Target, a RES family NAD+ phosphorylase from Gammaproteobacteria: MNTITEQFPPLDLNYLTYEIKNFTSLSLVEKHSFILELVTKHPLLGLDFSGGSTFRRVRKIGEGDYPSSIQDLLWRIGSVPSVGRANPEGFPVLYVSDRPETAFSETHVNDDFILLTELRIRDGARCRIAPIGEMLQIQRTGRGFLSGKASSVINDMLNSCDLEQVKALLISDSFLFECLVKDDDKYLLSSFVAKAIFEKDRNISAVAFPSVRQYGAINFAIRTDDFWNSWGIVGARRMRARHLACGFYTTSHTEHVVEIAQGDELVWEKGNIEDNVARVFEPPWHRGL

Starting design, an 86-residue minibinder: MVFDLSNVRIRFYIKRSREELEEIKERLREFLKEIRRERNRRMITRIDIYEDKIVLEINSLNLKKEDVEDILGFLRDEGGEVEVEE

In silico complex, binder last:
Amino acid sequence: MNTITEQFPPLDLNYLTYEIKNFTSLSLVEKHSFILELVTKHPLLGLDFSGGSTFRRVRKIGEGDYPSSIQDLLWRIGSVPSVGRANPEGFPVLYVSDRPETAFSETHVNDDFILLTELRIRDGARCRIAPIGEMLQIQRTGRGFLSGKASSVINDMLNSCDLEQVKALLISDSFLFECLVKDDDKYLLSSFVAKAIFEKDRNISAVAFPSVRQYGAINFAIRTDDFWNSWGIVGARRMRARHLACGFYTTSHTEHVVEIAQGDELVWEKGNIEDNVARVFEPPWHRGL
Amino acid sequence: MVFDLSNVRIRFYIKRSREELEEIKERLREFLKEIRRERNRRMITRIDIYEDKIVLEINSLNLKKEDVEDILGFLRDEGGEVEVEE
Repeated sequence: MNTITEQFPPLDLNYLTYEIKNFTSLSLVEKHSFILELVTKHPLLGLDFSGGSTFRRVRKIGEGDYPSSIQDLLWRIGSVPSVGRANPEGFPVLYVSDRPETAFSETHVNDDFILLTELRIRDGARCRIAPIGEMLQIQRTGRGFLSGKASSVINDMLNSCDLEQVKALLISDSFLFECLVKDDDKYLLSSFVAKAIFEKDRNISAVAFPSVRQYGAINFAIRTDDFWNSWGIVGARRMRARHLACGFYTTSHTEHVVEIAQGDELVWEKGNIEDNVARVFEPPWHRGL
Repeated sequence: MVFDLSNVRIRFYIKRSREELEEIKERLREFLKEIRRERNRRMITRIDIYEDKIVLEINSLNLKKEDVEDILGFLRDEGGEVEVEE
């Protein structure tokens, strides 16, 4: 019987730690090569998602600013999917969050007018999502951020591995997670990790990783090269969002898209219900079993 | 469990002039506005007119089966045939 580290041998522990310690001194090309080497070795977990879960993206806008087109709902005009919002090398990755508050926090909302775009997986489509940092979280807490009931199986699997090998695996998972959440590189490292994963397994639609800004929250990096085959916009709202304290927000002045007119133009209408951010009950977030 | 209809596509077939189809489209838009207001539905709609049909697409966080049935009834009352595609 093969353990996960026997099936997917991690990098040698001494080599791995040396490269991580020297990572900041590497050139961009060298950093990319090391990330690719890690991803190539890493056993990617895959969880299948269908409709039901809502994903959120937030962008700051001006008080009188009304996004005018479908493209403007996801990125600014002039940042088409082939170029991407978050990737100066033209590899678009769309970053979204599990909840509005997560997206507010990731966008550094304090007291701003914002555009909140809500996405779902299209009816009949299936998206495979790879959680990074999941094995580390299971090792530390017994429960993954995405795996649900599968957490105990993964935990038993990790506990059956050779100790040095599982340490290398967990360090690799942790380092890939660190690259995904690093703000200071303007998403260069994050996009490298996501791109490497997408190239390793063409069936992966998104990478999931924990938020460092909201406890218990999840961010996603979505593959965008066939985005509209699998994803759809189910809501778009403009509102004033104000940070109260400790990651809680209040919203007001809500308006929402009601119609897509000819030429993909958006029709806006004033909202009837103010969202109460203090209410934590959204439609249930779908996770693994 | 609440019925989850996040994307609904309705084809409405009727033989009318383009002007008459535009009038039906406008009445449909008003009916959809009523559903949004009276039932608190968050939905984004697209209505396209073709030579012999109107296609309505609905993307929604909280559309219910009864809403779709009422939309179908509205369109049938306009005198055409309807077809639902999920």

The site centred on a target strand where Val258 and Ile260 formed backbone hydrogen bonds with Thr45, in the binder's second strand. Around this pairing, binder Arg29, Arg42 and Arg46 made salt bridges with target Glu259, Glu118 and Asp264. Nearby, binder Leu61 rested on target Glu118 and Val234, and binder Asp4 paired with target Arg120. All structures and outcomes here were computed, and none was checked by experiment.

## Mutant 1: I44M

Ile44, in the binder's second strand, packed against target Gly235, Val257, Glu259 and Ile260. With methionine there, computed binding went down. Met44 reached Ile233 and Val234 but left Glu259 and Ile260, and binder Asp4 lost its salt bridge. A compact, branched side chain probably fitted beside the paired strands better than a long, flexible one.

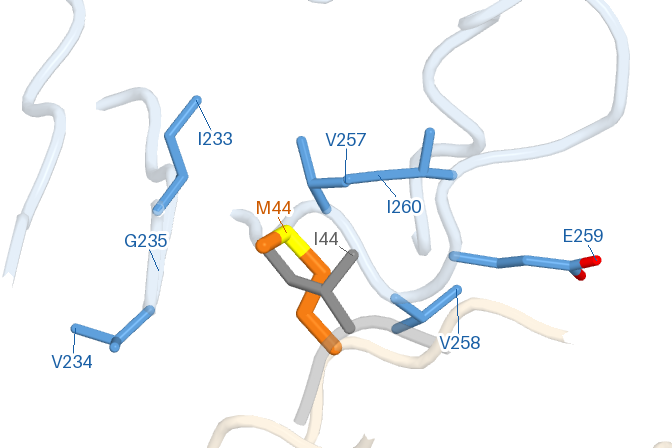
The I44M swap near target Val234, Val257 and Ile260, with the old side chain gray, the new one orange and target residues blue. Each close-up shows one of several predicted models, with close polar atoms joined by dashes; only those that persist from model to model count as bonds in the text.

## Mutant 2: S6N

Ser6, in a binder loop, only grazed target Arg120, Asp123 and Val234. The swap left predicted binding essentially unchanged, and the starting design remained the incumbent. Asn6 hydrogen-bonded to Arg120, Asp123 and the Ile121 backbone, but such polar bonds may do little more than replace those made with water.

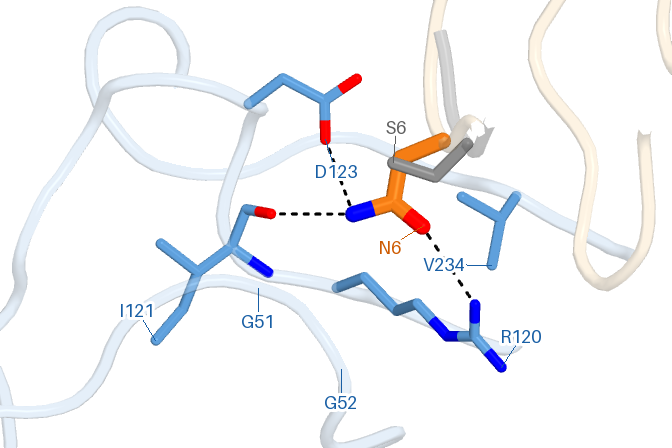
S6N beside target Arg120, Ile121 and Asp123.

## Mutant 3: N59G

Asn59, in the binder's third strand, lay at the edge of contact with target Ile233 and Val234. The glycine mutant was a better predicted binder and became the incumbent. Gly59 was just as peripheral, but binder Leu61 now packed on target Arg120, and binder Arg42 on target His256. Removing a polar side chain beside hydrophobic residues may have let the surfaces settle together.

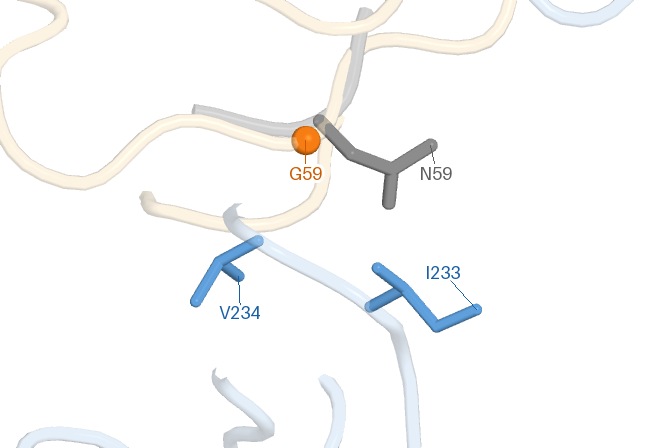
N59G opposite target Ile233 and Val234.

## Mutant 4: N7F

Asn7, in the binder's first strand, had started with a backbone hydrogen bond to target Asp123. Phenylalanine brought a predicted gain and was carried forward. Its ring packed on Arg120, Arg122, Gly232 and Val234, while binder Ser6 gained a hydrogen bond to Arg120 and Leu61 stopped packing there. Arginine side chains have long hydrocarbon stems, which together with the valine probably offered the ring a nonpolar surface.

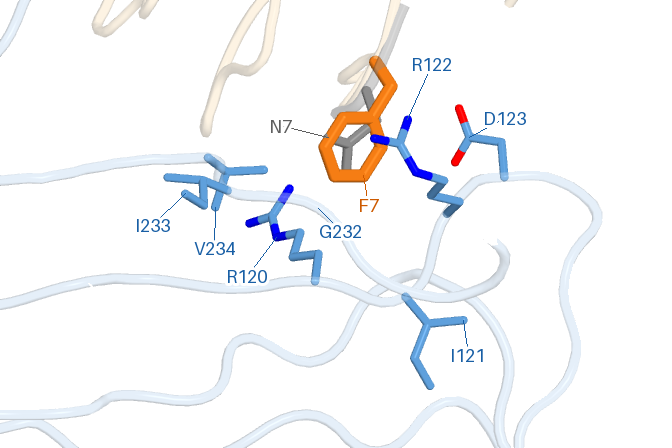
N7F among target Arg120, Arg122, Gly232 and Val234.

## Mutant 5: R46N, G59W, S60I, E86N

Binder Arg46 packed on target Ile260 and paired with Asp264. Gly59 and Ser60 skimmed the surface around target Val234, and the terminal Glu86 brushed target Asp123. Computed binding fell sharply, and the mutant was dropped. The complex could not be modelled with confidence. Losing the salt bridge and adding bulk at positions 59 and 60 were both plausible causes, but the swaps were not separated.

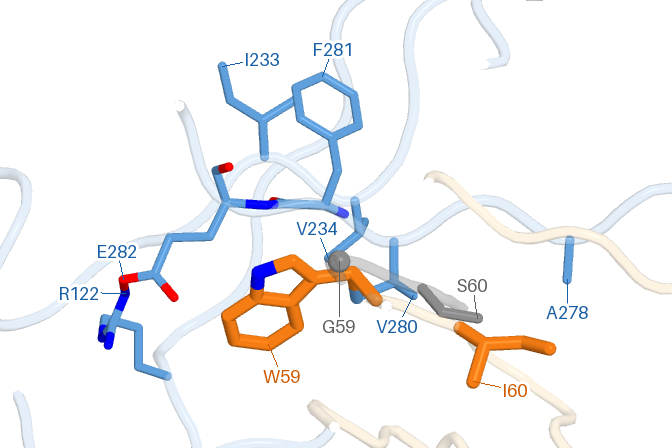
G59W and S60I with target Arg122, Ile233 and Val234.

## Mutant 6: K65L

Lys65, in the binder's second helix, had no lasting contact with the target. Predicted binding held level, so the incumbent stayed. Leu65 made no stable contact either, which probably explained why trading a charge for a hydrophobic group mattered so little.

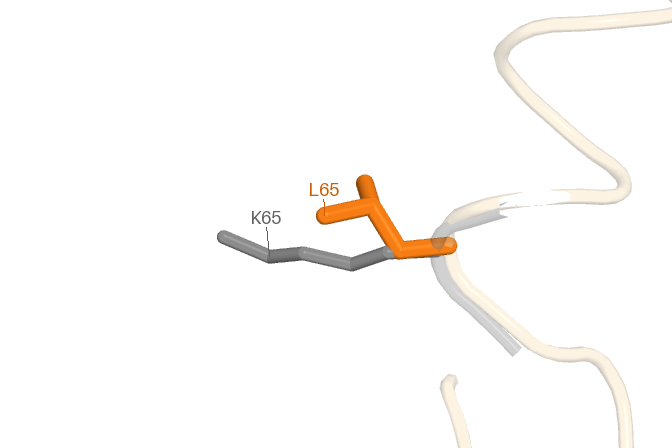
K65L, with no target residue close enough to be drawn.

## Mutant 7: R42Q

Arg42, in a binder loop, packed on target His256 and sat near the like charge of target Arg237. Glutamine gave neither a predicted gain nor a loss and was not kept. Gln42 preserved the packing and hydrogen-bonded to Arg237, so the apparent repulsion had probably cost little.

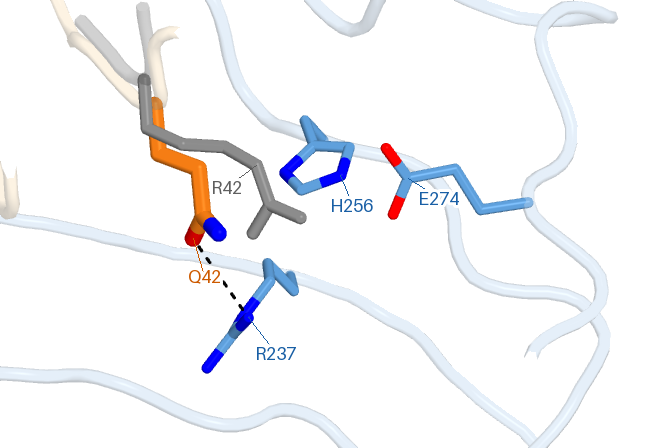
R42Q next to target Arg237 and His256.

## Mutant 8: F3K, R9K, T45S, E86F

Binder Thr45 made the strand pairing with target Val258 and Ile260. Phe3 and Arg9 had no persistent target contacts, and Glu86 only brushed target Asp123. Computed binding went up, and all these swaps entered the incumbent.

Ser45 kept the pairing, while Lys3, Lys9 and Phe86 stayed clear of the target. In the binder's first helix, Arg36 exchanged a hydrogen bond to the Val258 backbone for a salt bridge with target Glu269. That shift may have helped, but no single swap could be credited.

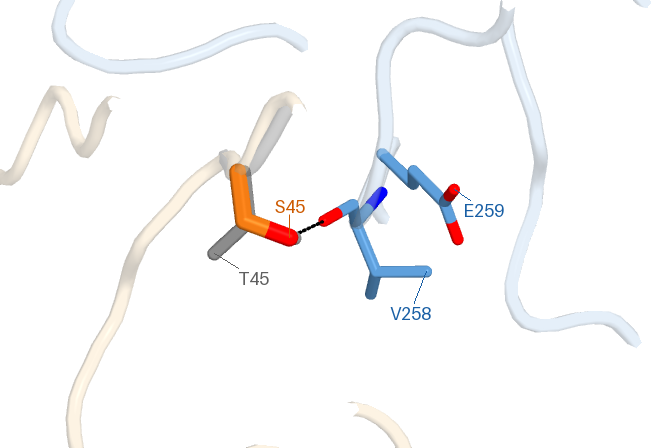
T45S alongside target Val258 and Glu259.

## Mutant 9: F7N, S45T, G59D, E81F

Binder Phe7 covered the target's Arg120 and Val234 patch, Ser45 paired with the target strand, and Gly59 lay near target Ile233 and Val234. Glu81, in the fourth strand, had no steady partner. The result was a large predicted loss, leaving the incumbent in place.

Asn7 packed only on Asp123, Thr45 kept the pairing, and Phe81 remained out of contact. Asp59 packed on Val234 and formed a salt bridge with Arg122, while binder Arg36 traded Glu269 for the Val258 backbone again. Removing the ring probably hurt, and a charge against valine may have added to the cost.

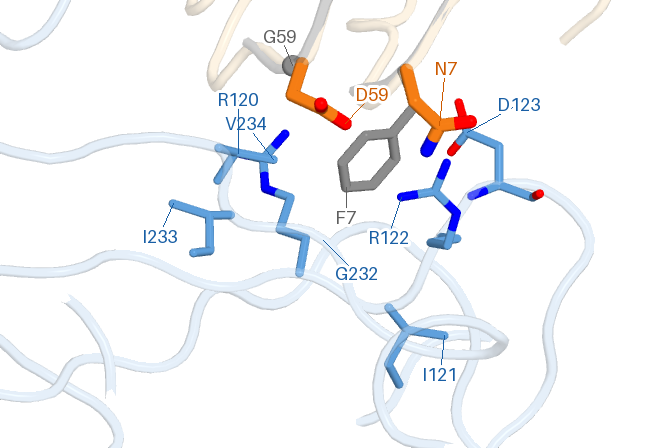
F7N and G59D near target Arg122, Asp123 and Val234.

## Mutant 10: R42S

Binder Arg42 still lay against target His256 and close to Arg237. With serine, computed binding barely moved, and the incumbent stood. Ser42 gave up the histidine contact and merely grazed Val234. Since arginine, glutamine and serine fared alike, this position seemed to contribute little.

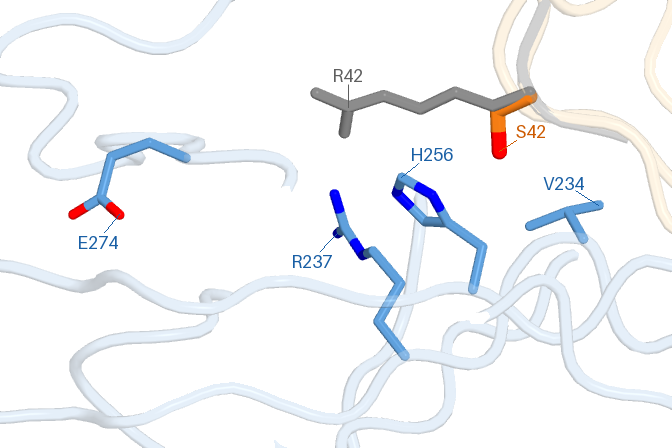
R42S with target Val234, Arg237 and His256.

## Mutant 11: F7L, R37Q, D48A, L61T

Binder Phe7 sat on its patch, Arg37 in the first helix paired with target Glu269, and Asp48 had no regular contact. Leu61 packed on target Glu118 and Val234 and made a backbone hydrogen bond to Arg120. The mutant was about as good a predicted binder as the incumbent, which was retained.

Leu7 kept the ring's packing partners, suggesting that hydrophobic bulk mattered more than aromaticity. Gln37 lost the salt bridge, Thr61 held only Val234, and Ala48 stayed out of contact. Binder Asp4 and Ser6 gained a salt bridge and packing, respectively, with Arg120, so gains and losses may have cancelled.

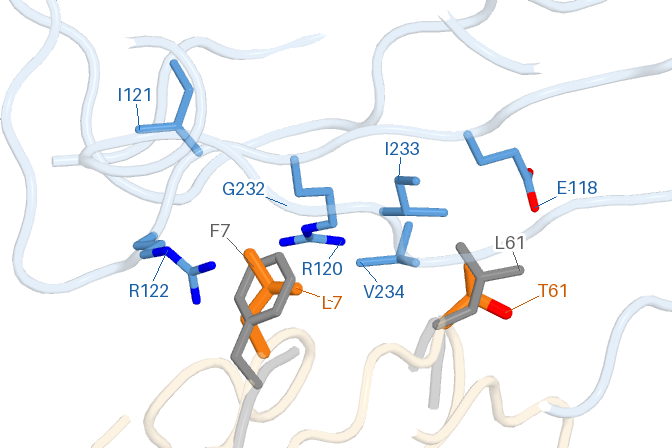
F7L and L61T around target Glu118, Arg120 and Val234.

## Mutant 12: I44V

Binder Ile44 by now packed on target Gly235, Ala236, Val257, Glu259 and Ile260. Shortening it made no real difference to computed binding, and isoleucine stayed. Val44 lost only Ala236. Unlike methionine, it branched next to the backbone and kept Glu259 and Ile260, supporting the idea that shape mattered here.

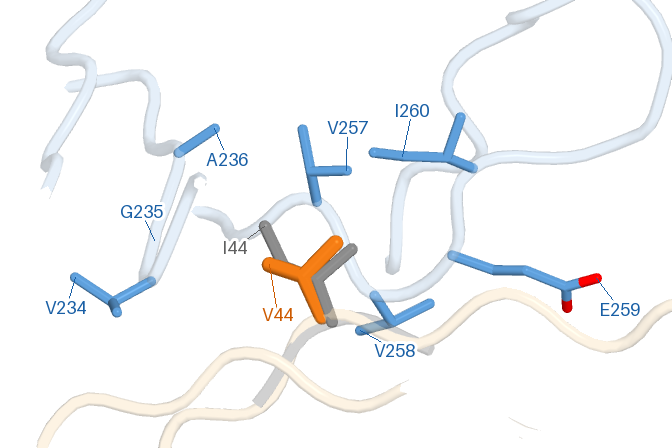
I44V against target Gly235, Ala236, Val257 and Ile260.

## Mutant 13: S6Y, F7Y, M43L, S60L

Binder Ser6 hydrogen-bonded to target Arg120, and Phe7 packed beside it. Met43 lightly touched target Val257 and Val258, as Ser60 did Arg120 and Val234. This was a much poorer predicted binder and was set aside.

Tyr6, Tyr7 and Leu43 made only glancing contacts, and Leu60 none that lasted. Binder Arg37 lost Glu269, and Leu61 no longer packed on Glu118. The added bulk, or the hydroxyl on Tyr7, may have pushed the binder off the patch, though no swap was tested alone.

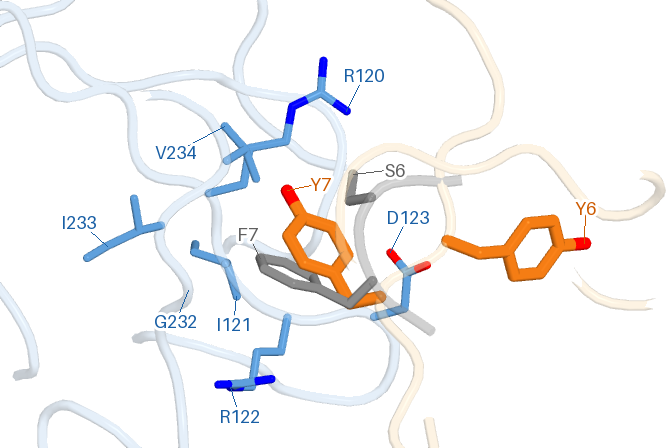
S6Y and F7Y near target Arg120, Asp123 and Val234.

## Mutant 14: F7N

This lone swap replaced binder Phe7, which packed on target Arg120, Arg122, Gly232 and Val234. Computed binding went down, and phenylalanine was kept. Asn7 only skimmed the patch, and new contacts from binder Ser6 to Arg120 and Asp123 did not compensate. The loss was smaller than in mutant 9, suggesting that the other swaps there had added to the damage.

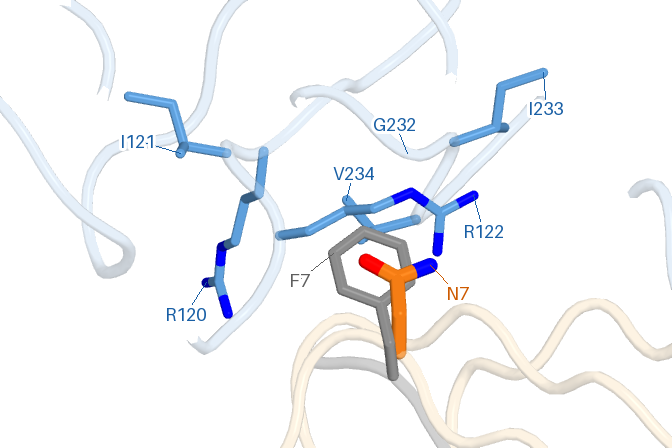
F7N facing target Arg120, Arg122, Gly232 and Val234.

The best design was mutant 8, carrying F3K, N7F, R9K, T45S, N59G and E86F. It was a far better predicted binder than the start, with a confidently modelled interface.

Final sequence: MVKDLSFVKIRFYIKRSREELEEIKERLREFLKEIRRERNRRMISRIDIYEDKIVLEIGSLNLKKEDVEDILGFLRDEGGEVEVEF

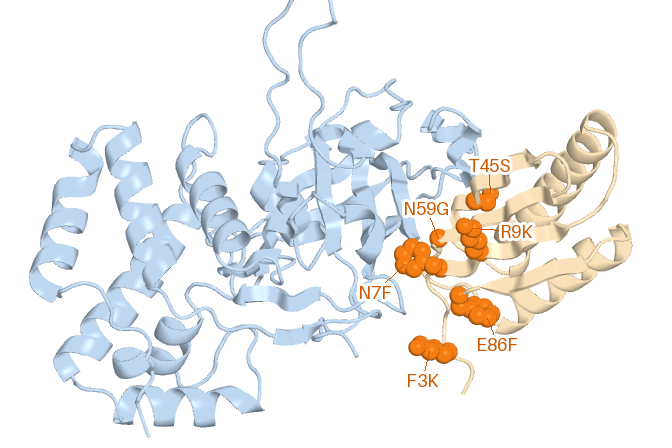
The whole final complex, with the target pale blue, the binder pale orange and side chains that differ from the start as orange spheres.

For this target, the predictions favored a binder strand paired with target Val258 and Ile260, through serine or threonine at position 45, next to a branched isoleucine or valine at 44. They also favored a hydrophobic side chain at binder position 7, on target Arg120, Arg122, Gly232 and Val234. Phenylalanine had the clearest support, and leucine was tolerated alongside other swaps. Glycine was preferred at position 59.

Binder Arg29, Arg36, Arg37 and Arg46 met the target's acidic Glu259, Glu269 and Asp264, and Leu61 covered Glu118 and Val234, although none of these binder residues was tested singly. Positions 42 and 65 were permissive, and extra hydrogen bonds at 6 and 42 brought no predicted gain. The predictions argued against methionine at 44 and asparagine at 7. Less certainly, because the evidence came from combined swaps, they also disfavored tyrosines at 6 and 7, bulk or charge at 59, and larger side chains at 60.